# Reading the interface between a minibinder and a transposase

The target, an IS200/IS605 family transposase from Bacillota: MVIKTRTNVYQTTYHLVFVTKYRQSIFTTKEQQNALKIYFQQIANNHEIHIITQEIKSDYAHLLVSFPPHYSISQVVKKLKGSSARYWFMNYPETKSKLWKGHLWSSSYFVGTTGNVSTNMISDYIKNQHNKVPNKNTYHNT

The starting design, a minibinder of 64 residues: SELEKFFGKLKKAIVATRGIKDEGLRARTFYRMFKKLIKKFNKANADSGARAEGIAPPNVPEVQ

The two are predicted to dock like this:
């Protein structure tokens, strides 16, 4: 149990890329980019998500993260995108005029991993998302 | 690493499409580029365990 931290947790790092809705230019100042980094770090602190690096540009965020195997990739993405959008609009409500229906992020995201992470975990995640993307999958509505 | 190179190319595709004024064309062009990158990466790295995946947004007007 304790020894597992030596070999497996640090081999399961994920690159996540989120792009803004319609690729709108939202995070245009260094101050805004730093604020978004703080929001992601606050979310990570609340949820056993470990952020290794973040890069924020005007229309995307690139995160390198790890998290325990009991989280699915979709759960982590939902937490990061949902809560960051909420914190963002609380502090930068003026940006809503650039984004219809209050969506900061595109519904898409990009995930990649290295090392000994099972290819089946990534493949199973993608298969499940493709099966549910057109109909607003169940854990987004429940 | 190979995954870092992949995300570097993905970010270059984001930057390359920023100048497209039409939102629909910008999205379609970017998603066409990213699908190519994912296919190439996953084919080239099938034996290494490295994987890149992406979900296209629903209701993109044209994907091809």
């Amino acid at each position: 149990m304790v020894i597992k931290t030596r070999t497996n947790v640090y081999q399961t790092t994920y690159h996540l890329v989120f792009v803004t809705k319609y690729r709108q230019s939202i995070f245009t100042t260094k101050e805004q980019q730093n604020a978004l980094k703080i929001y992601f770090q606050q979310i990570a602190n609340n949820h056993e998500i470990h952020i290794i690096t973040q890069e924020i540009k005007s229309d995307y965020a690139h995160l390198l993260v790890s998290f325990p195997p009991h989280y699915s990739i979709s759960q982590v993405v939902k937490k990061l995108k949902g809560s960051s959008a909420r914190y963002w609009f609380m502090n930068y409500p003026e940006t809503k005029s650039k984004l219809w229906k209050g969506h900061l992020w595109s519904s898409s995201y990009f995930v990649g991993t290295t090392g000994n992470v099972s290819t089946n975990m990534i493949s199973d995640y993608i298969k499940n998302q493709h099966n549910k993307v057109p109909n607003k999958n169940t854990y987004h509505n429940t | 690493s190979e995954l870092e190179k992949f995300f570097g190319k993905l970010k270059k595709a984001i930057v390359a499409t920023r100048g497209i004024k039409d939102e629909g064309l910008r999205a379609r062009t970017f998603y066409r580029m990213f699908k190519k990158l994912i296919k190439k990466f996953n084919k080239a790295n099938a034996d290494s365990g490295a994987r890149a995946e992406g979900i296209a947004p629903p209701n993109v007007p044209e994907v091809q």

The site was a β-sheet on the target and the loops beside it. The binder's first helix lay across target His15, Val17 and His62, and its second helix reached target Tyr22 and Phe110. A short binder strand paired with the target's backbone from Tyr109 to Thr113, then led into a C-terminal loop.

All structures and binding effects described here were computed, and none was measured. Each variant carried one mutation in the binder and was compared with the working design, meaning the best so far.

## The first helix and the paired strand

The first variant had tyrosine in place of Thr17, a first-helix residue that hydrogen-bonded to target Arg23. It ranked lower than the starting design. The binder could no longer be placed on the target with confidence, so there were no contacts to inspect. The large ring may not have fitted where a small hydroxyl-bearing side chain had.

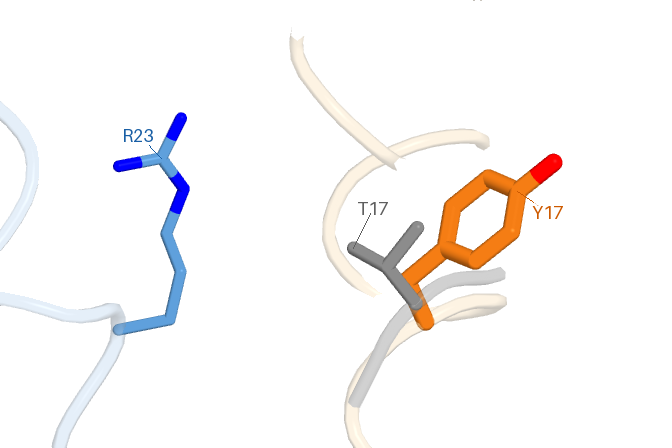
Tyrosine in place of binder Thr17 near target Arg23, with the old side chain gray, the new one orange and target residues blue. Only one of the repeated predictions is pictured each time, with dashes for its possible hydrogen bonds; only those that persist from model to model count as bonds in the text.

On the binder strand, Ala52 only grazed target Val111 and Gly112. Tyrosine in its place was expected to reduce affinity. This variant also lacked a reliable bound structure, which left the cause open.

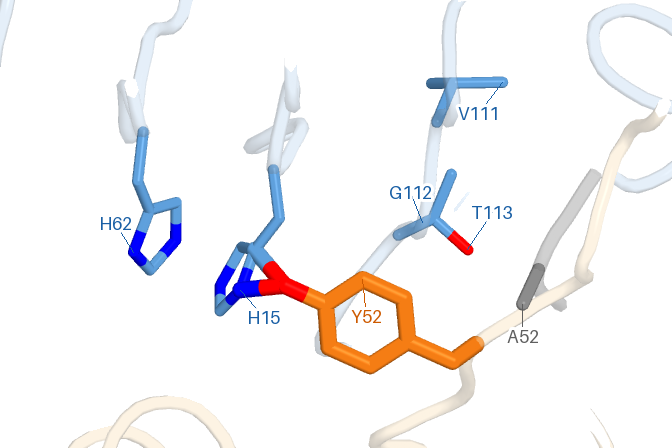
Tyrosine in place of binder Ala52, with target His15, Val111 and Gly112.

Next came lysine in place of Glu53, which paired its backbone with target Val111 and rested against target Ile122 and Ile126. The ranking scarcely moved, and glutamate stayed. The binder sat differently, however, with the lysine just brushing target Thr114, Gly115 and Asn116. Because the whole arrangement changed, the result said little about reversing this charge at its original location.

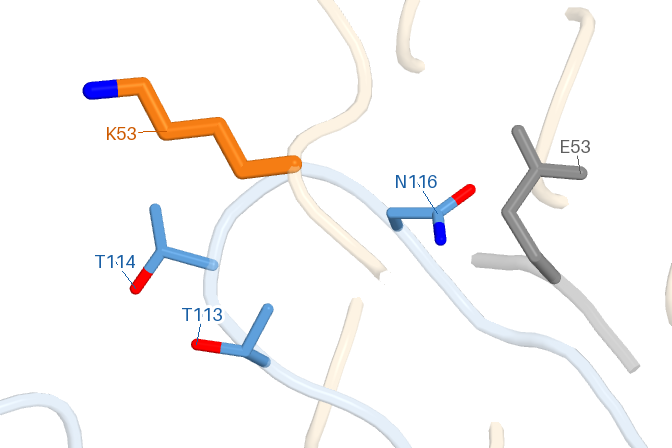
Lysine in place of binder Glu53 near target Thr113, Thr114 and Asn116, with the old binder laid onto the new pose.

## The C-terminal loop and the face of the sheet

Aspartate was tried in place of Val60, a loop residue with no lasting contact to the target. The variant ranked far higher and became the working design. The aspartate itself only skimmed target Lys21 and Ser106 to Ser108, but binder Glu62 now lay against that lysine and formed a salt bridge with it, while binder Pro57 shifted from target Ser108 to Ser107. The benefit was probably partly indirect: an acidic side chain may have helped the loop settle beside this polar, positively charged patch.

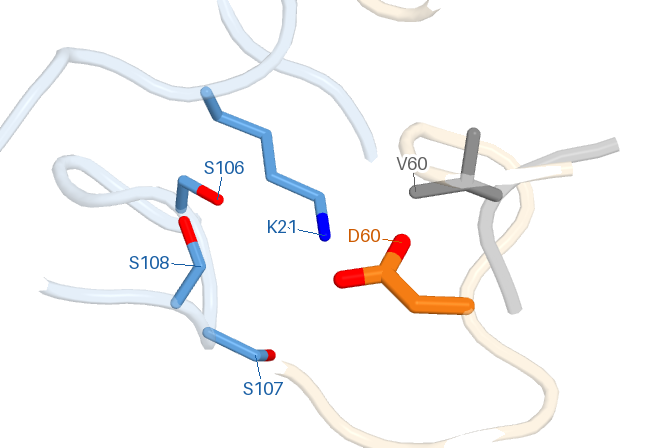
Aspartate in place of binder Val60 near target Lys21 and Ser106 to Ser108, with the old binder superimposed.

In the first helix, Phe7 nestled among target His15, Val17, His62, Val111 and Gly112. With histidine in its place, the design ranked far lower. Of those partners the histidine kept only His62, and binder Lys11 stopped packing against target Tyr60. A new hydrogen bond from binder Asp60 to target Ser107 did not compensate. The smaller, more polar ring apparently covered this face of the sheet poorly.

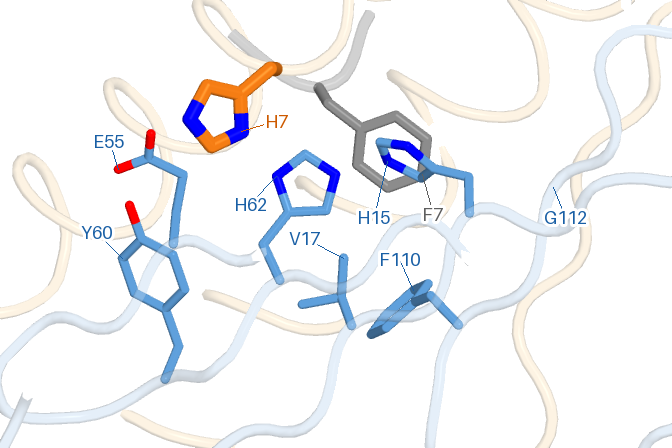
Histidine in place of binder Phe7, with target His15, Val17, His62 and Gly112.

Isoleucine in place of Ala52 enlarged a side chain that barely reached target Val111 and Gly112. The mutation was expected to reduce affinity. Isoleucine made the same faint contacts, while packing was lost between binder Phe7 and target Val111, and between binder Arg18 and target Asp59. Its branched side chain may have nudged the helix without adding anything useful.

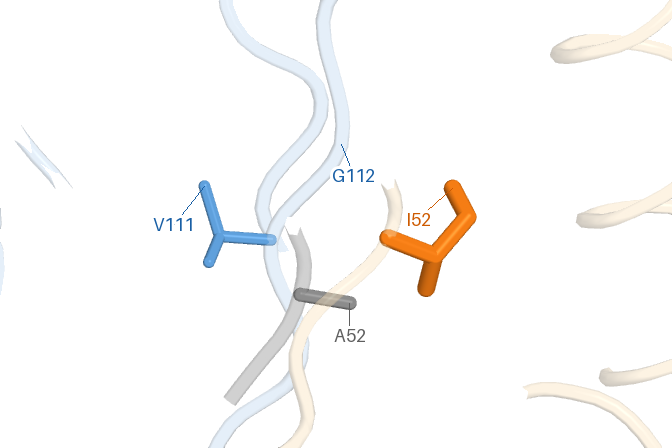
Isoleucine in place of binder Ala52, beside target Val111 and Gly112.

By now binder Glu62 lay against target Lys21, Tyr22 and Ser106, forming a salt bridge to the lysine and hydrogen bonds to the serine and the tyrosine's backbone. A variant with aspartate in its place ranked far lower. The salt bridge and the bond to the serine survived, but the backbone bond and the packing against the serine did not. Aspartate has the same charge and one less methylene group, so reach probably mattered.

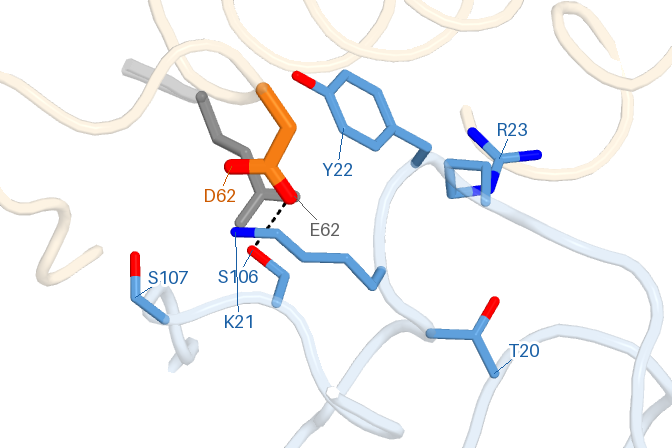
Aspartate in place of binder Glu62, with target Lys21, Tyr22 and Ser106.

## The strand's side chains

Phenylalanine in place of Ala52 again altered the light contact with target Val111 and Gly112. It ranked about level with the working design and was not kept. The ring packed against target His15 and Gly112, and the second helix gained contacts with target Val19, Arg23 and Phe110. Meanwhile binder Leu3 lost target Gly112 and Thr113, and binder Phe7 lost target Val17. Gains and losses plausibly cancelled.

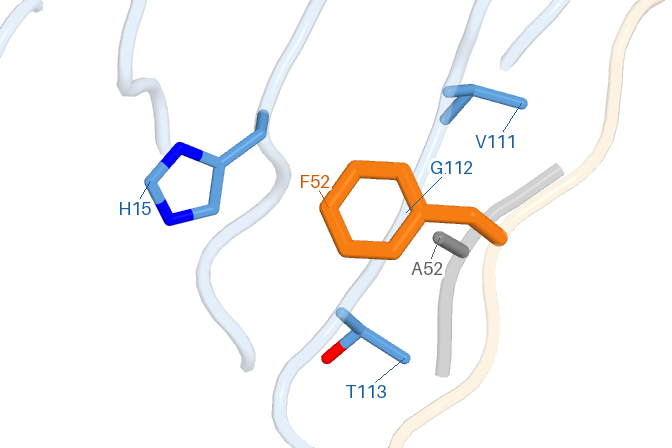
Phenylalanine in place of binder Ala52, with target His15 and Val111 to Thr113.

Two positions along, Gly54 made only glancing contact with target Tyr109 and Phe110. Leucine in its place was expected to enhance affinity, and it joined Asp60 in the working design. The leucine packed against target Phe110, and binder Phe30 gained target Val19, although binder Phe7 lost target Val111. A nonpolar side chain likely covered aromatic surface that glycine had left open. Leucine is also less flexible in its backbone, which may have steadied the strand.

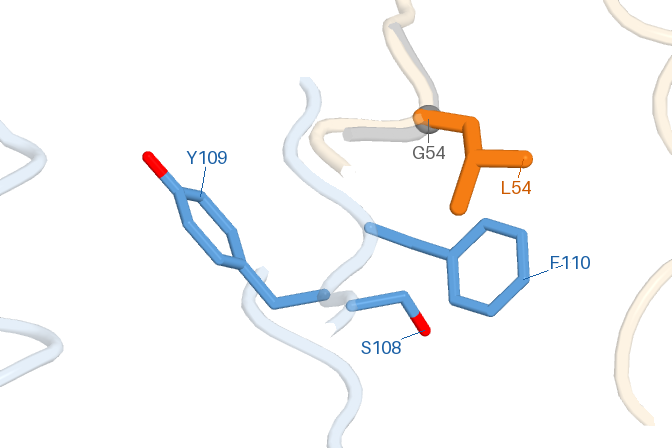
Leucine in place of binder Gly54 near target Ser108 to Phe110, with the old binder superimposed.

## Around target Tyr22 and along the strand

Aspartate in place of Glu62 was tried again in this new background, where the glutamate still bonded to target Lys21, Ser106 and the backbone of Tyr22. The variant ranked lower. This time only a faint touch on the tyrosine remained, and binder Ala27 lost its own contact with that residue. Once more, the shorter acid seemed unable to span the same partners.

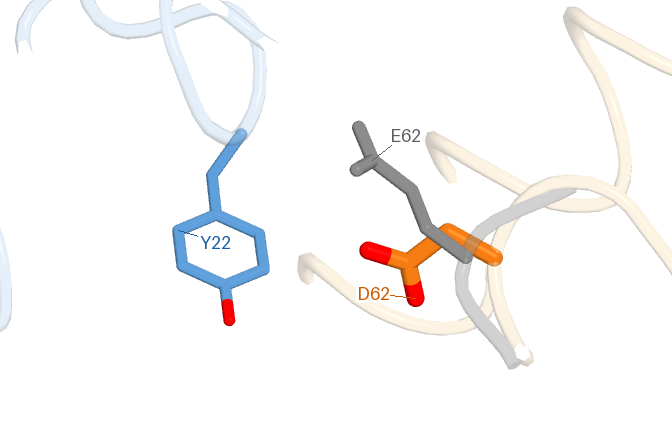
Aspartate in place of binder Glu62 near target Tyr22, with the old binder superimposed.

Early in the second helix, Glu23 leaned on target Tyr22 and hydrogen-bonded to target Gln24. Proline in its place left predicted affinity essentially unchanged and was not adopted. The tyrosine contact persisted without the hydrogen bond, suggesting that the bond contributed little. Proline is often tolerated in a helix's first turn, where its missing amide hydrogen is not needed.

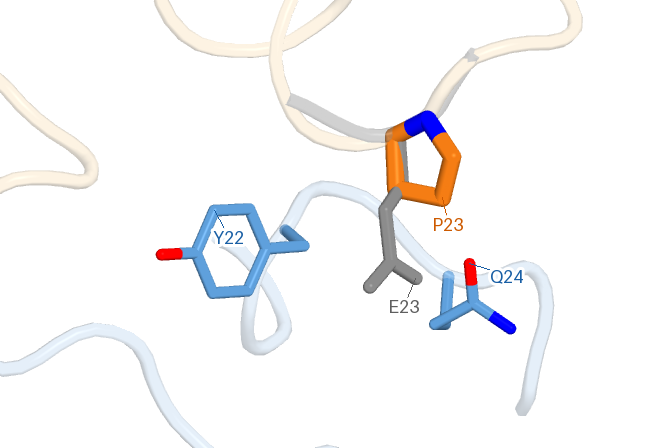
Proline in place of binder Glu23 near target Tyr22 and Gln24, with the old binder overlaid.

Leucine in place of Glu62 exchanged the acid that linked target Lys21, Tyr22 and Ser106 for a hydrocarbon. This was expected to reduce affinity. Leucine still lay against the tyrosine but made none of the polar bonds, and binder Ala27 again lost its contact there. Nonpolar packing alone appeared to be a poor substitute for a well-placed carboxylate.

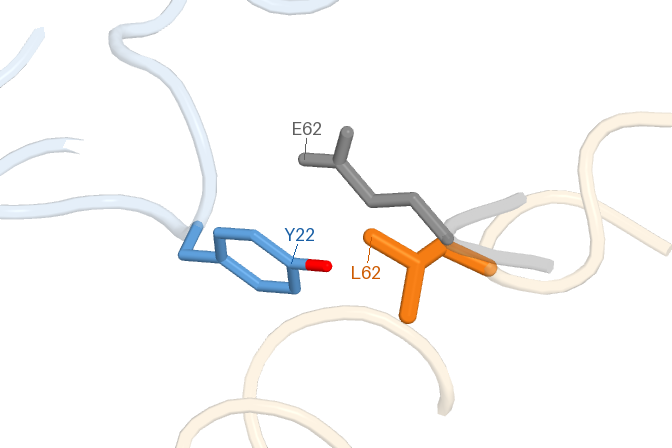
Leucine in place of binder Glu62 near target Tyr22, with the old binder overlaid.

Tyrosine in place of Ala52 returned, with the alanine still only skimming target Val111 and Gly112. It ranked lower than the working design. The ring packed against both residues and target His15, and binder Ile38 reached target Phe110, but binder Phe7 lost target Gly112. The ring may have competed with the first helix for space, though the contacts did not explain why phenylalanine had been tolerated.

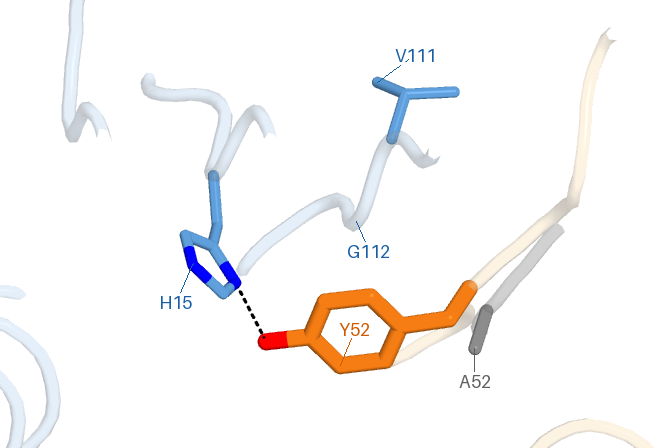
Tyrosine in place of binder Ala52, beside target His15, Val111 and Gly112.

Ala27, in the second helix, rested against target Tyr22. Putting aspartate in its place gave a variant that ranked lower. The contact remained, so the structure offered no direct explanation. One possibility was the cost of partly shielding a charge from water beside the aromatic ring, and another was aspartate's weaker tendency to form helices.

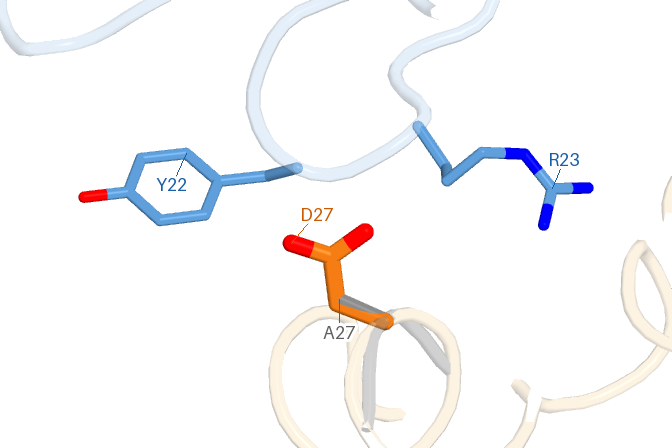
Aspartate in place of binder Ala27 near target Tyr22 and Arg23, with the old binder superimposed.

Another variant carried tyrosine in place of Glu53, whose backbone hydrogen-bonded to target Val111. Its rank was much the same, and glutamate was retained. The backbone bond held, the ring met target Val117, and binder Lys11 packed against target His62. In this arrangement the position seemed to contribute mainly through its backbone.

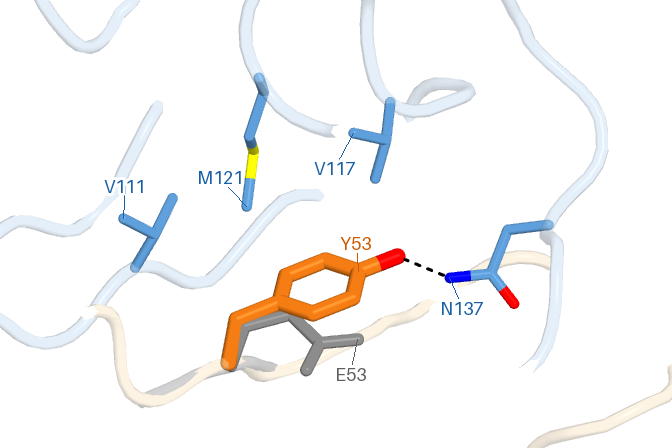
Tyrosine in place of binder Glu53 near target Val111 and Val117, with the old binder overlaid.

Aspartate in place of Glu23 shortened the side chain that met target Tyr22 and Gln24. No appreciable change in affinity was predicted, so the working design stood. Both the packing and the hydrogen bond were preserved. Side-chain length apparently mattered much less here than at binder position 62.

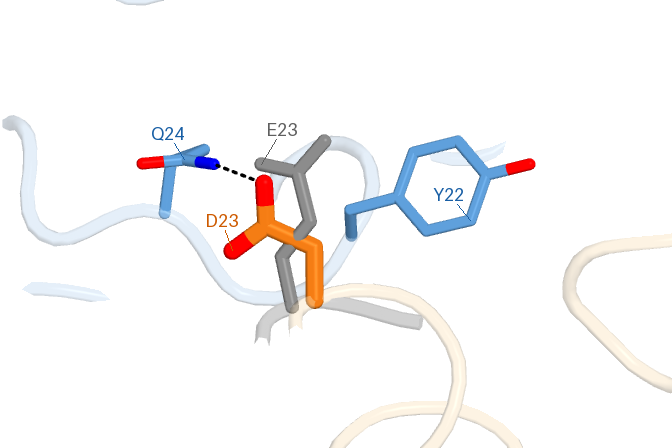
Aspartate in place of binder Glu23, with target Tyr22 and Gln24.

## Around target Phe110

Serine in place of Ala52 added a hydroxyl to the residue that brushed target Val111 and Gly112. The variant ranked lower. Serine packed against target Phe110, and no contacts were lost elsewhere, so the cause was unclear. A polar group may have been poorly satisfied in these largely nonpolar surroundings.

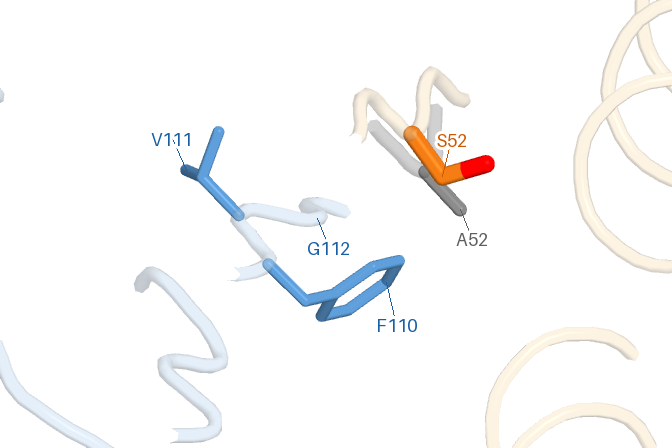
Serine in place of binder Ala52 near target Phe110 to Gly112, with the old binder superimposed.

In the second helix, Phe34 lay against target Phe110. Alanine in its place was expected to enhance affinity, and the mutation was kept. Alanine still touched the target ring, and binder Ile38 now reached it too. With binder Leu54 already on that ring, removing a bulky neighbor may have relieved crowding and let the helix settle.

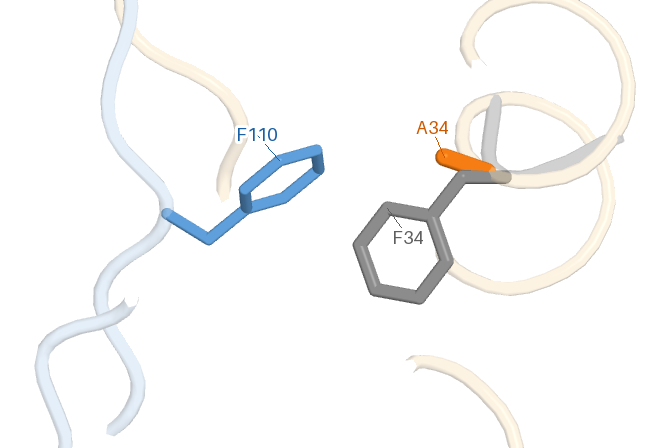
Alanine in place of binder Phe34 near target Phe110, with the old binder overlaid.

## The whole interface

The best design combined aspartate in place of Val60, leucine in place of Gly54 and alanine in place of Phe34. It ranked far higher than the start, and its interface was predicted with confidence.

Its sequence: SELEKFFGKLKKAIVATRGIKDEGLRARTFYRMAKKLIKKFNKANADSGARAELIAPPNDPEVQ

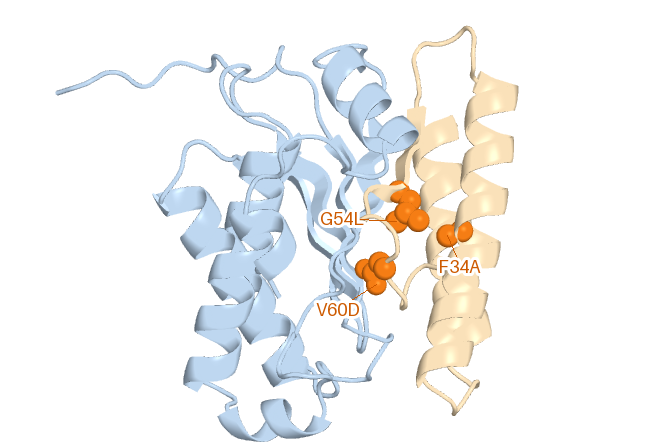
The final complex, with the target pale blue, the binder pale orange and the side chains that differ from the start as orange spheres.

The predictions favored a binder that covered the target's sheet with nonpolar side chains and paired its backbone with target Tyr109, Val111 and Thr113 through positions 55, 53 and 51. Phenylalanine was much preferred to histidine at binder position 7. Around target Phe110, fit seemed to count for more than bulk, with leucine favored at binder position 54 and alanine at 34, alongside binder Leu10, Phe30 and Ile38.

Beside target Lys21, Tyr22 and Ser106, the predictions favored an acidic binder loop, with aspartate at 60 and the full reach of glutamate at 62. They disfavored aspartate or leucine at 62, aspartate at 27, and tyrosine in place of the threonine at 17. Nothing tried at binder position 52 improved on alanine: phenylalanine drew level, while tyrosine, isoleucine and serine ranked lower. Binder positions 23 and 53 accepted the substitutions tried without a predicted gain, although lysine at 53 changed how the binder sat on the target.